Nanobody design against a DUF1330 domain-containing protein

The target was a DUF1330 domain-containing protein from Actinomycetes.

Target sequence: MHYVIFTRTDQTPDAELGHYLANVGATLDPFYGRLLTFGEPERLEGETRYTRTALLEFPTEDDARAWYRSPAYQELVHWRTQALGHSVDINLLTGAAA

Starting nanobody, numbered sequentially along the chain: EVQLQESGGGLVQAGGSLRLSCAASGRTESIYAEGWFRQAPGKEREFVAEIFVENGRTYYADSVKGRFTISRDNAKNTVYLQMNSLKPEDTAVYYCAALSFGKYIKLYWGQGTQVTVSS

Co-folded model of the target and the binder:
Amino acid sequence: MHYVIFTRTDQTPDAELGHYLANVGATLDPFYGRLLTFGEPERLEGETRYTRTALLEFPTEDDARAWYRSPAYQELVHWRTQALGHSVDINLLTGAAA
Amino acid sequence: EVQLQESGGGLVQAGGSLRLSCAASGRTESIYAEGWFRQAPGKEREFVAEIFVENGRTYYADSVKGRFTISRDNAKNTVYLQMNSLKPEDTAVYYCAALSFGKYIKLYWGQGTQVTVSS
Repeated sequence: MHYVIFTRTDQTPDAELGHYLANVGATLDPFYGRLLTFGEPERLEGETRYTRTALLEFPTEDDARAWYRSPAYQELVHWRTQALGHSVDINLLTGAAA
Repeated sequence: EVQLQESGGGLVQAGGSLRLSCAASGRTESIYAEGWFRQAPGKEREFVAEIFVENGRTYYADSVKGRFTISRDNAKNTVYLQMNSLKPEDTAVYYCAALSFGKYIKLYWGQGTQVTVSS
């Protein structure tokens, strides 16, 4: 399995990101993506206070990359960056062999 | 499938207090966060306060910090906004919002309640 992790440290209220948050799920379906978890992570160690973490799961690396580059998802990226000036850190990870 | 109903708005003198309520009904088990926004005439809707269901953590806009308190009664599925030391600039329609997390994240809004602070 392949994973996409979102992290951010800003205090933007979730409802201000409502258009993005409410529409991201539908962009995953053509690429078999799943939202596994979303929320404020509990800090067990370290200095950085993350305000939100989301974890997506994809069957393949190609599915994850195709999803990220998809017109539907990129439209939401442009909305949150241009309309609100909001960005997140987004990283692709490979899971351990089953 | 989540309905939100605000109450408690009204007219109050500057320096006064009001408590807003937001009752959630429907499929409330998936709600992970609730909050308050406000919109003054001719302005954009702005964030006021947010509370997270699972850990009770709260967040406030700088303009209301120290004056407003958000809280939640889990048994009643009701969120409150205690507004103290009210100022004329707090005059707005106050909206309750809820976020749910299931297969997708969904955002719900209430109809709004008017708060008017006279000087």

All structures and binding effects described here were computed by prediction, and none was measured at the bench.

Step 1 was Leu107Gln in the nanobody's CDR3, where leucine had rested against Ala15 and Gly18 of a target helix. The mutation was predicted to be helpful, and the variant became the current lead. Gln107 kept only the Gly18 contact, while binder Glu50 reached target Ala15 and binder Ile105 left target Leu35. A polar side chain may have suited this spot better, though the contacts gave no clear reason.

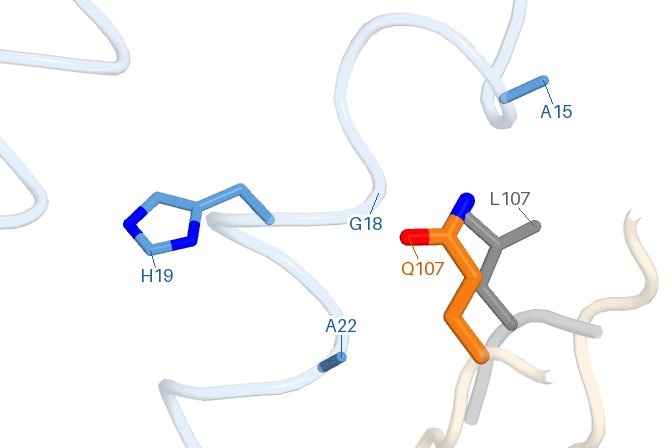
Leu107Gln beside target Ala15, Gly18, His19 and Ala22, with the old side chain gray, the new one orange and target residues blue. Each close-up shows one of several predicted models, with close polar atoms joined by dashes; the discussion ignores those that don't recur across predictions.

Step 2 paired Arg57Ile with Tyr59His in CDR2. Arg57 had formed a salt bridge with target Glu40 while lying near the like-charged target Arg49, and Tyr59 had leaned on target Pro13. The variant scored level with the current lead and was not kept. His59 still met Pro13, but Ile57 only grazed Glu40. Relief from repulsion may have offset the lost salt bridge.

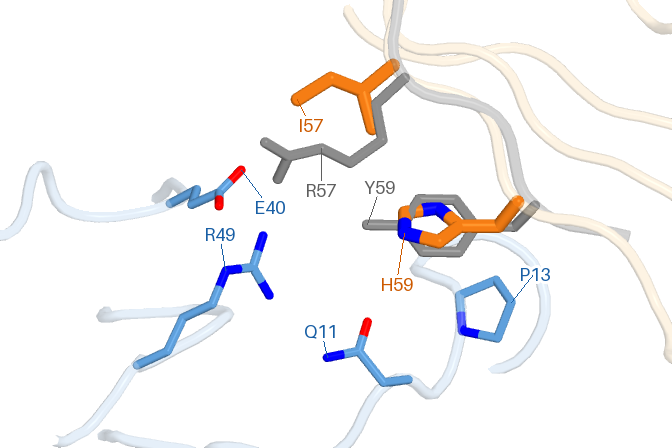
Arg57Ile and Tyr59His with target Gln11, Pro13, Glu40 and Arg49.

Step 3 combined Glu34Val in CDR1 and Glu54Lys in CDR2. Neither glutamate had made steady contact with the target. The result was a predicted gain, and both mutations were carried forward. The new residues made no steady contact either. Shedding negative charge might have helped near an acidic target surface, but the contacts did not explain the gain.

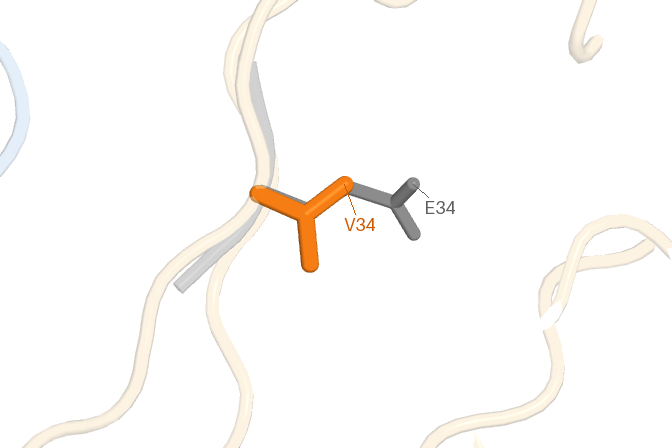
Glu34Val, with no target residue close enough to be drawn.

Step 4 introduced Lys103Ala and Ile105Asn in CDR3. Lys103 had brushed target Leu35, and Ile105 had sat against target Leu21 and Phe38. The pair was predicted to be very harmful and was dropped. No reliable binding arrangement emerged. Placing a polar amide on a hydrophobic patch was the likelier cause, although the mutations were not separated.

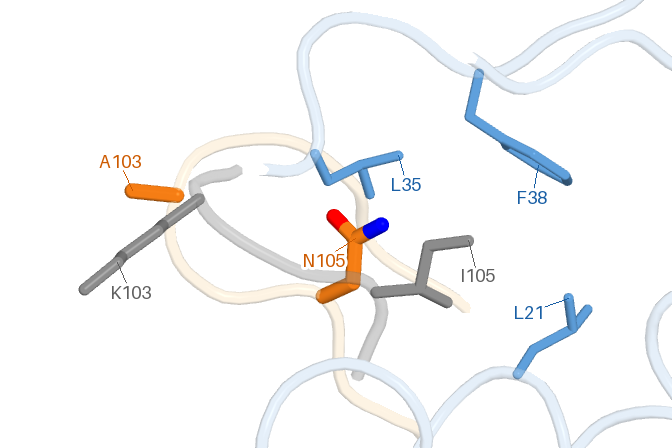
Lys103Ala and Ile105Asn laid onto the earlier design's pose, with target Leu21, Leu35 and Phe38.

Step 5 tried Lys103Arg alone, replacing the lysine that skimmed target Leu35. It was predicted to be harmless but no improvement, so the current lead stood. Arg103 formed a salt bridge with target Asp29. Such a pair may add little when water competes for both charges.

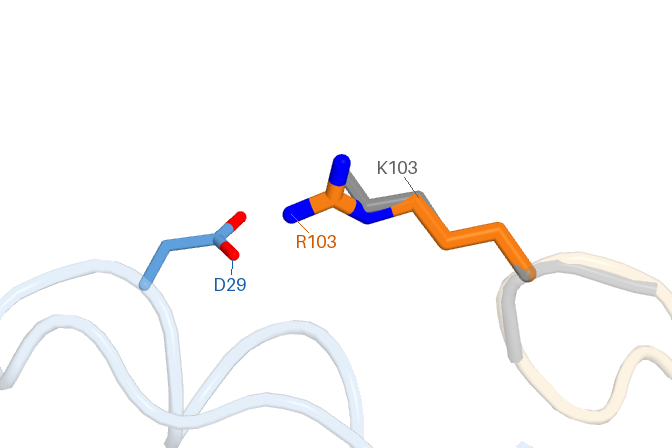
Lys103Arg with target Asp29.

In step 6, Phe52Lys replaced a CDR2 ring that had lain against target Asp14 and Arg52. This variant scored below the current lead and was set aside. Lys52 still touched Asp14 but brought a positive charge near the target's Arg52. Binder Tyr32 went from hydrogen bonding with Asp14 to simply touching it, binder Glu50 lost its packing against Asp14, and binder Tyr104 left target Leu35. Lysine seemed a less natural fit than a neutral ring between opposite charges.

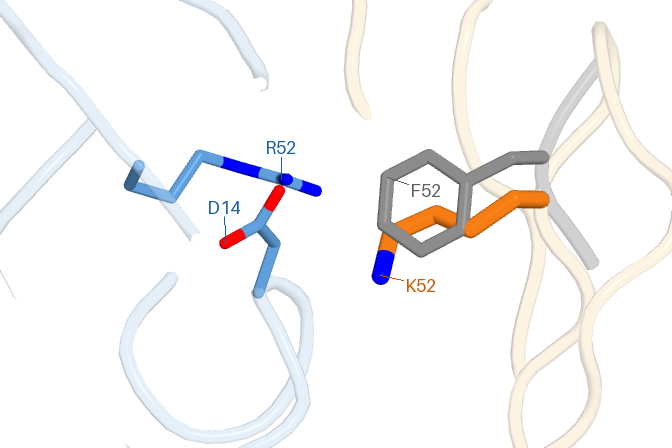
Phe52Lys with target Asp14 and Arg52.

Step 7 joined Tyr32Val in CDR1 to Lys103Phe. Tyr32 had hydrogen bonded to target Asp14 and packed against target Phe38, while Lys103 had lightly touched target Leu35. A large predicted loss ruled the variant out. The complex could not be modelled with confidence. Valine lacks both the reach and the hydroxyl of tyrosine, which probably mattered, though Phe103 may have contributed.

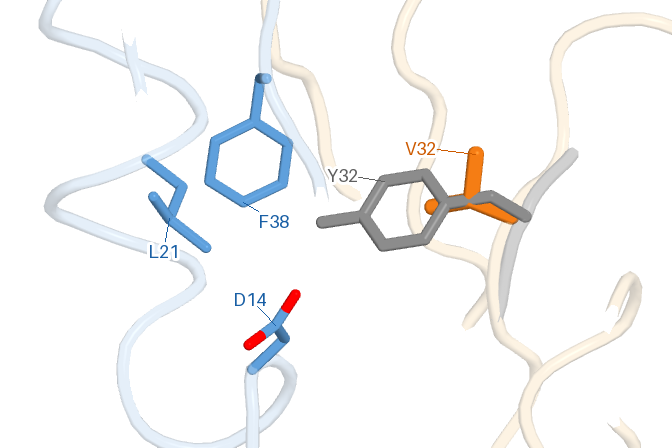
Tyr32Val laid onto the earlier design's pose, with target Asp14, Leu21 and Phe38.

Step 8 made Tyr32Trp and Phe101Val. Tyr32 had spanned target Asp14 and Phe38, and Phe101 in CDR3 had covered Leu35, Thr37 and Phe38 along a target strand. The variant scored far below the current lead and was discarded. Its placement on the target was uncertain. Tryptophan may have been unable to reproduce tyrosine's hydrogen bond geometry, or valine may have been too short for the strand.

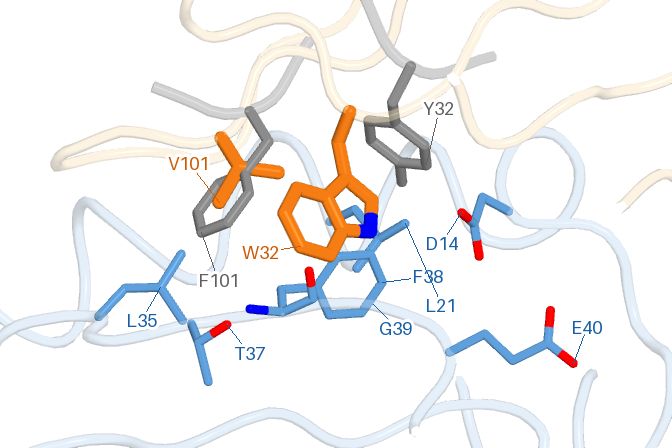
Tyr32Trp and Phe101Val with target Asp14, Leu21, Leu35, Thr37, Phe38 and Glu40.

Step 9 tested Phe52Tyr with Ile105Thr. Phe52 had contacted target Asp14 and Arg52, and Ile105 target Leu21 and Phe38. Together they were predicted to be strongly harmful, leaving the current lead in place. Tyr52 added hydrogen bonds to the target's Arg52 and Asp14, including the Asp14 backbone. Thr105 held Leu21 but lost Phe38, and binder Tyr104 lost target Leu35. Weaker hydrophobic packing may have outweighed the new bonds, or the added hydroxyl may itself have been costly to bury.

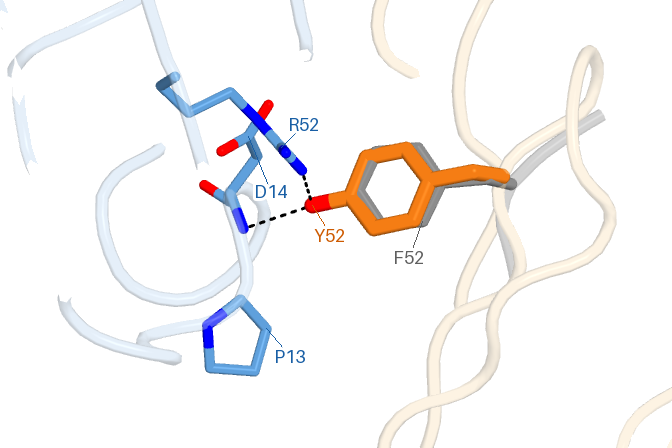
Phe52Tyr with target Pro13, Asp14 and Arg52.

Step 10 brought Arg57Gly and Tyr104Ser. Arg57 had paired with target Glu40, while Tyr104 in CDR3 had packed against target Gly25 and Leu35 and hydrogen bonded to target Asp29. The outcome was a predicted loss, and neither was kept. Both small residues lost steady contact, although binder Tyr32 gained packing on target Asp14 and binder Ile105 on Leu35. Since step 2 had tolerated losing the salt bridge, the missing tyrosine was the likelier cause, with glycine's flexibility another possibility.

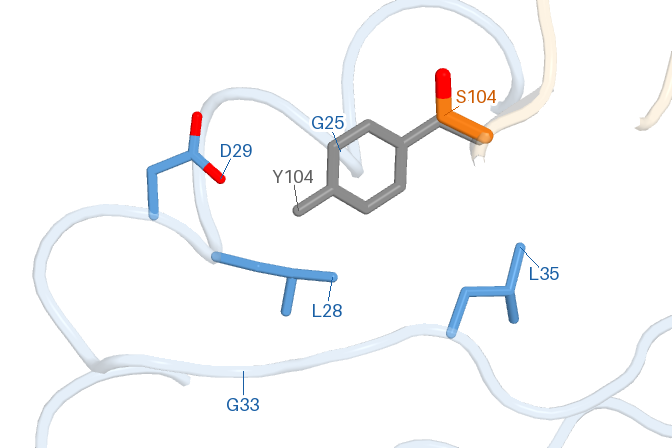
Tyr104Ser with target Gly25, Leu28, Asp29, Gly33 and Leu35.

Step 11 changed CDR3 through Phe101Ile and Lys106Ser. Phe101 had lain across target Leu35, Thr37 and Phe38, and Lys106 had just reached target Ala22. The variant scored above the current lead and replaced it. Ile101 touched only Phe38, Ser106 stayed at the fringe of Ala22, and binder Tyr104 gained target Leu28. A more compact side chain at 101 may have let the loop settle against the helix, though neither mutation was tried alone.

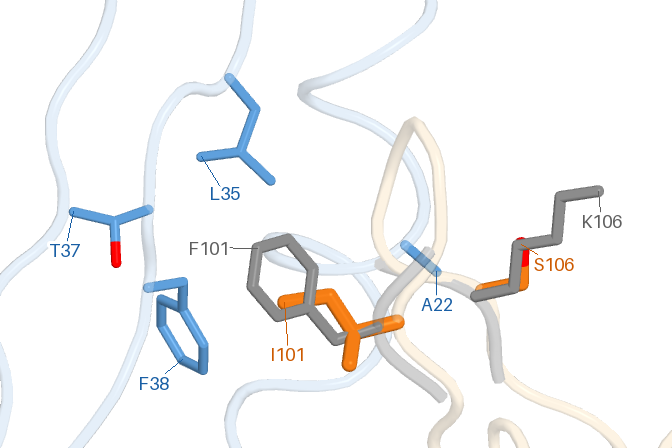
Phe101Ile and Lys106Ser with target Ala22, Leu35, Thr37 and Phe38.

Step 12 combined Glu29Ser in CDR1 with Phe52Lys. Glu29 had no steady partner, and Phe52 had rested on target Asp14 and Arg52. The pair was predicted to be neutral and was not adopted. Ser29 remained out of contact. Lys52 formed a salt bridge with Asp14 but still faced the target's Arg52, binder Glu50 lay near the like-charged Asp14, and binder Tyr32 lost its hydrogen bond. The salt bridge, Ser29 or the altered CDR3 could have offset the cost seen in step 6.

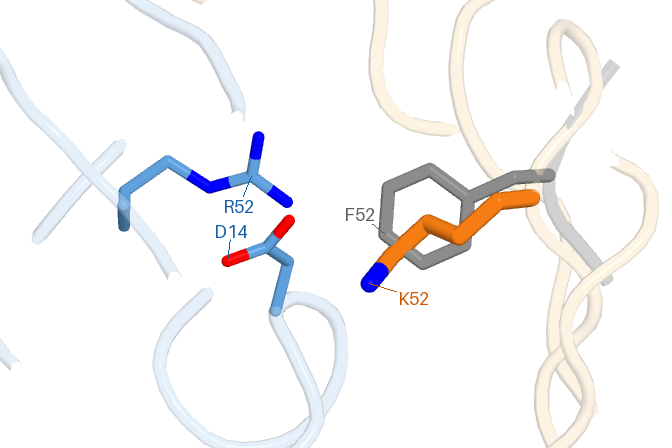
Phe52Lys with target Asp14 and Arg52.

Step 13 was Ser100Val with Lys103Arg in CDR3. Ser100 had made no steady contact, and Lys103 had grazed target Asp29 and Leu35. The combination was predicted to be harmful and was dropped. Val100 gained no partner, and Arg103 made the same faint contacts as lysine, without a salt bridge. Arginine had been tolerated in step 5, so valine may have disturbed the loop's shape, but the contacts showed no cause.

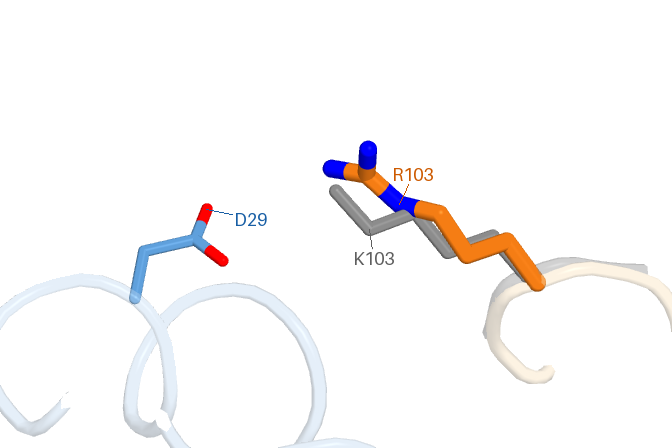
Lys103Arg with target Asp29.

Step 14 restored starting residues through Ile101Phe and Gln107Leu. Ile101 had touched target Phe38, and Gln107 target Gly18. A large predicted loss followed, and the current lead was retained. Phe101 regained target Leu35 and Thr37, Leu107 met Gly18, and binder Tyr104 lost target Leu28. This agreed with steps 1 and 11 and suggested that the seating of the whole loop mattered more than broad coverage by a single ring.

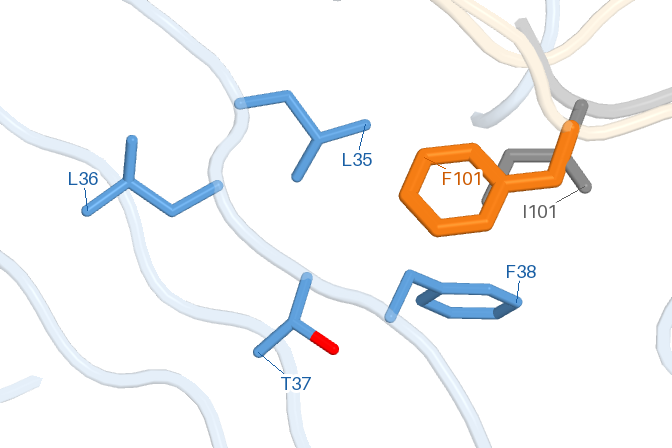
Ile101Phe with target Leu35, Leu36, Thr37 and Phe38.

Step 15 paired Phe52Met with Ile105Tyr. Phe52 had adjoined target Asp14 and Arg52, and Ile105 target Leu21 and Phe38. The variant scored far below the current lead and was rejected. Met52 kept only the target's Arg52, and Tyr105 retained Leu21 but traded Phe38 for target Ala22. Binder Glu50 lost packing on target Asp14 and Ala15, binder Tyr104 left target Leu28, and binder Arg57 neared target Arg49. Such scattered changes suggested a shifted interface, perhaps from the bulk at 105.

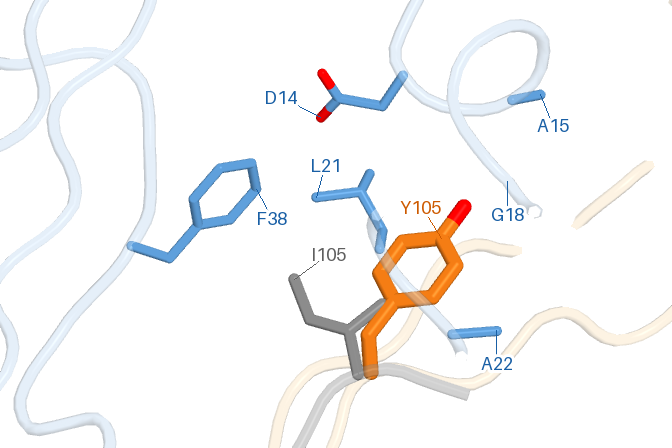
Ile105Tyr with target Asp14, Ala15, Gly18, Leu21, Ala22 and Phe38.

Step 16 combined Phe52Tyr with Leu99Val in CDR3. Both original residues had pressed against target Asp14, and Phe52 also against target Arg52. The mutations were predicted to be very harmful and were not kept. No dependable bound structure was obtained. An added hydroxyl and a shorter side chain may each have upset the fit around Asp14.

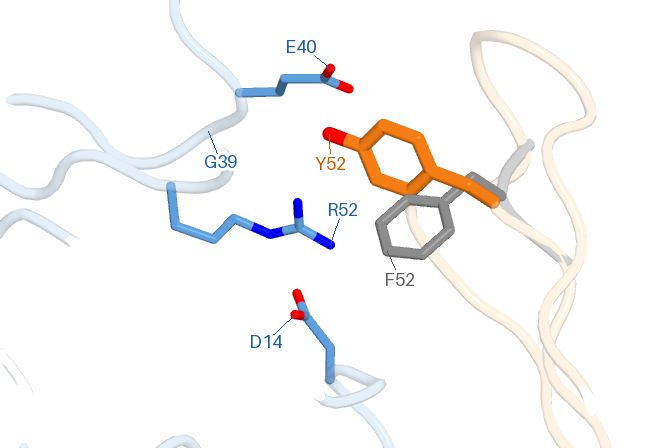
Phe52Tyr laid onto the earlier design's pose, with target Asp14, Gly39, Glu40 and Arg52.

Step 17 made Glu50His and Phe52Tyr in CDR2. Glu50 had packed against target Pro13, Asp14 and Ala15 and hydrogen bonded to the backbone of the latter two, while Phe52 had touched target Asp14 and Arg52. The predicted loss was large, so the current lead stayed. His50 kept Pro13 and Ala15 but lost the backbone bonds, and Tyr52 formed the same bonds as in step 9. A carboxylate suits the free backbone NH groups at the start of a helix, a role histidine probably filled poorly. Tyr52 also remained suspect, since every variant carrying it fell far behind.

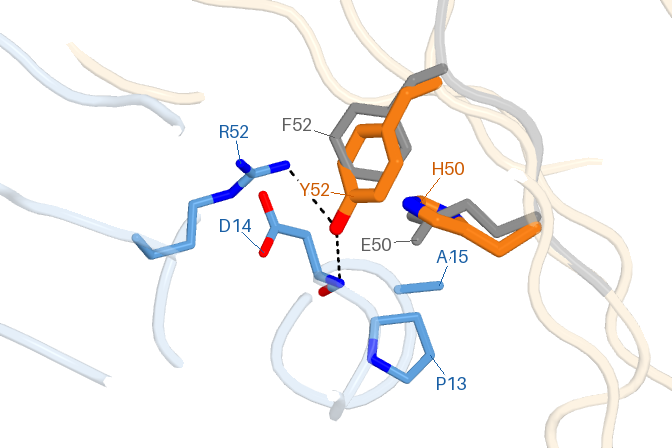
Glu50His and Phe52Tyr with target Pro13, Asp14, Ala15 and Arg52.

The best design overall came from step 11 and carried Glu34Val, Glu54Lys, Phe101Ile, Lys106Ser and Leu107Gln. It scored far above the starting nanobody, with a confidently predicted interface.

Final sequence: EVQLQESGGGLVQAGGSLRLSCAASGRTESIYAVGWFRQAPGKEREFVAEIFVKNGRTYYADSVKGRFTISRDNAKNTVYLQMNSLKPEDTAVYYCAALSIGKYISQYWGQGTQVTVSS

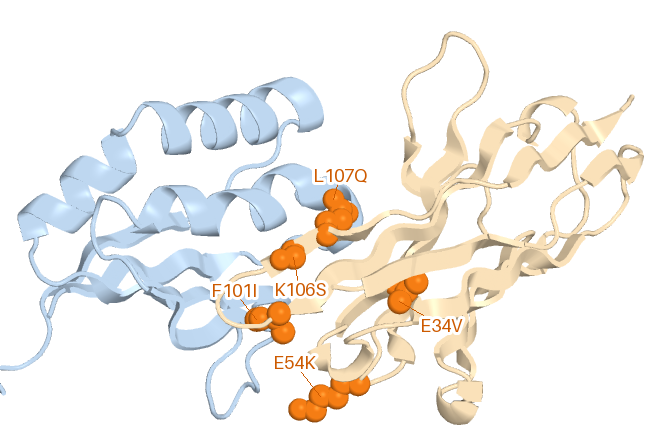
The final complex, with the target pale blue, the binder pale orange and side chains differing from the start shown as orange spheres.

The predictions favored a binder that enclosed the target's Pro13, Asp14 and Ala15. On the nanobody, Glu50 bonded to the backbone there, Tyr32 offered a hydroxyl to Asp14, and Phe52 and Leu99 supplied nonpolar packing, supported by Tyr59 and the untested framework residues Phe37 and Phe47. The target's hydrophobic patch of Leu21, Leu28, Leu35 and Phe38 was best served by compact isoleucines at binder positions 101 and 105, with Tyr104 adding a ring and a hydrogen bond to target Asp29. Polar Gln107 was preferred to leucine, and losing the glutamates at 34 and 54 together was favorable.

The predictions argued against polar or bulky residues at binder position 105, tyrosine or lysine at 52, and replacing Tyr32, Glu50, Leu99 or Tyr104, although most of that evidence came from paired mutations. Extra salt bridges and hydrogen bonds did not in themselves bring a predicted gain.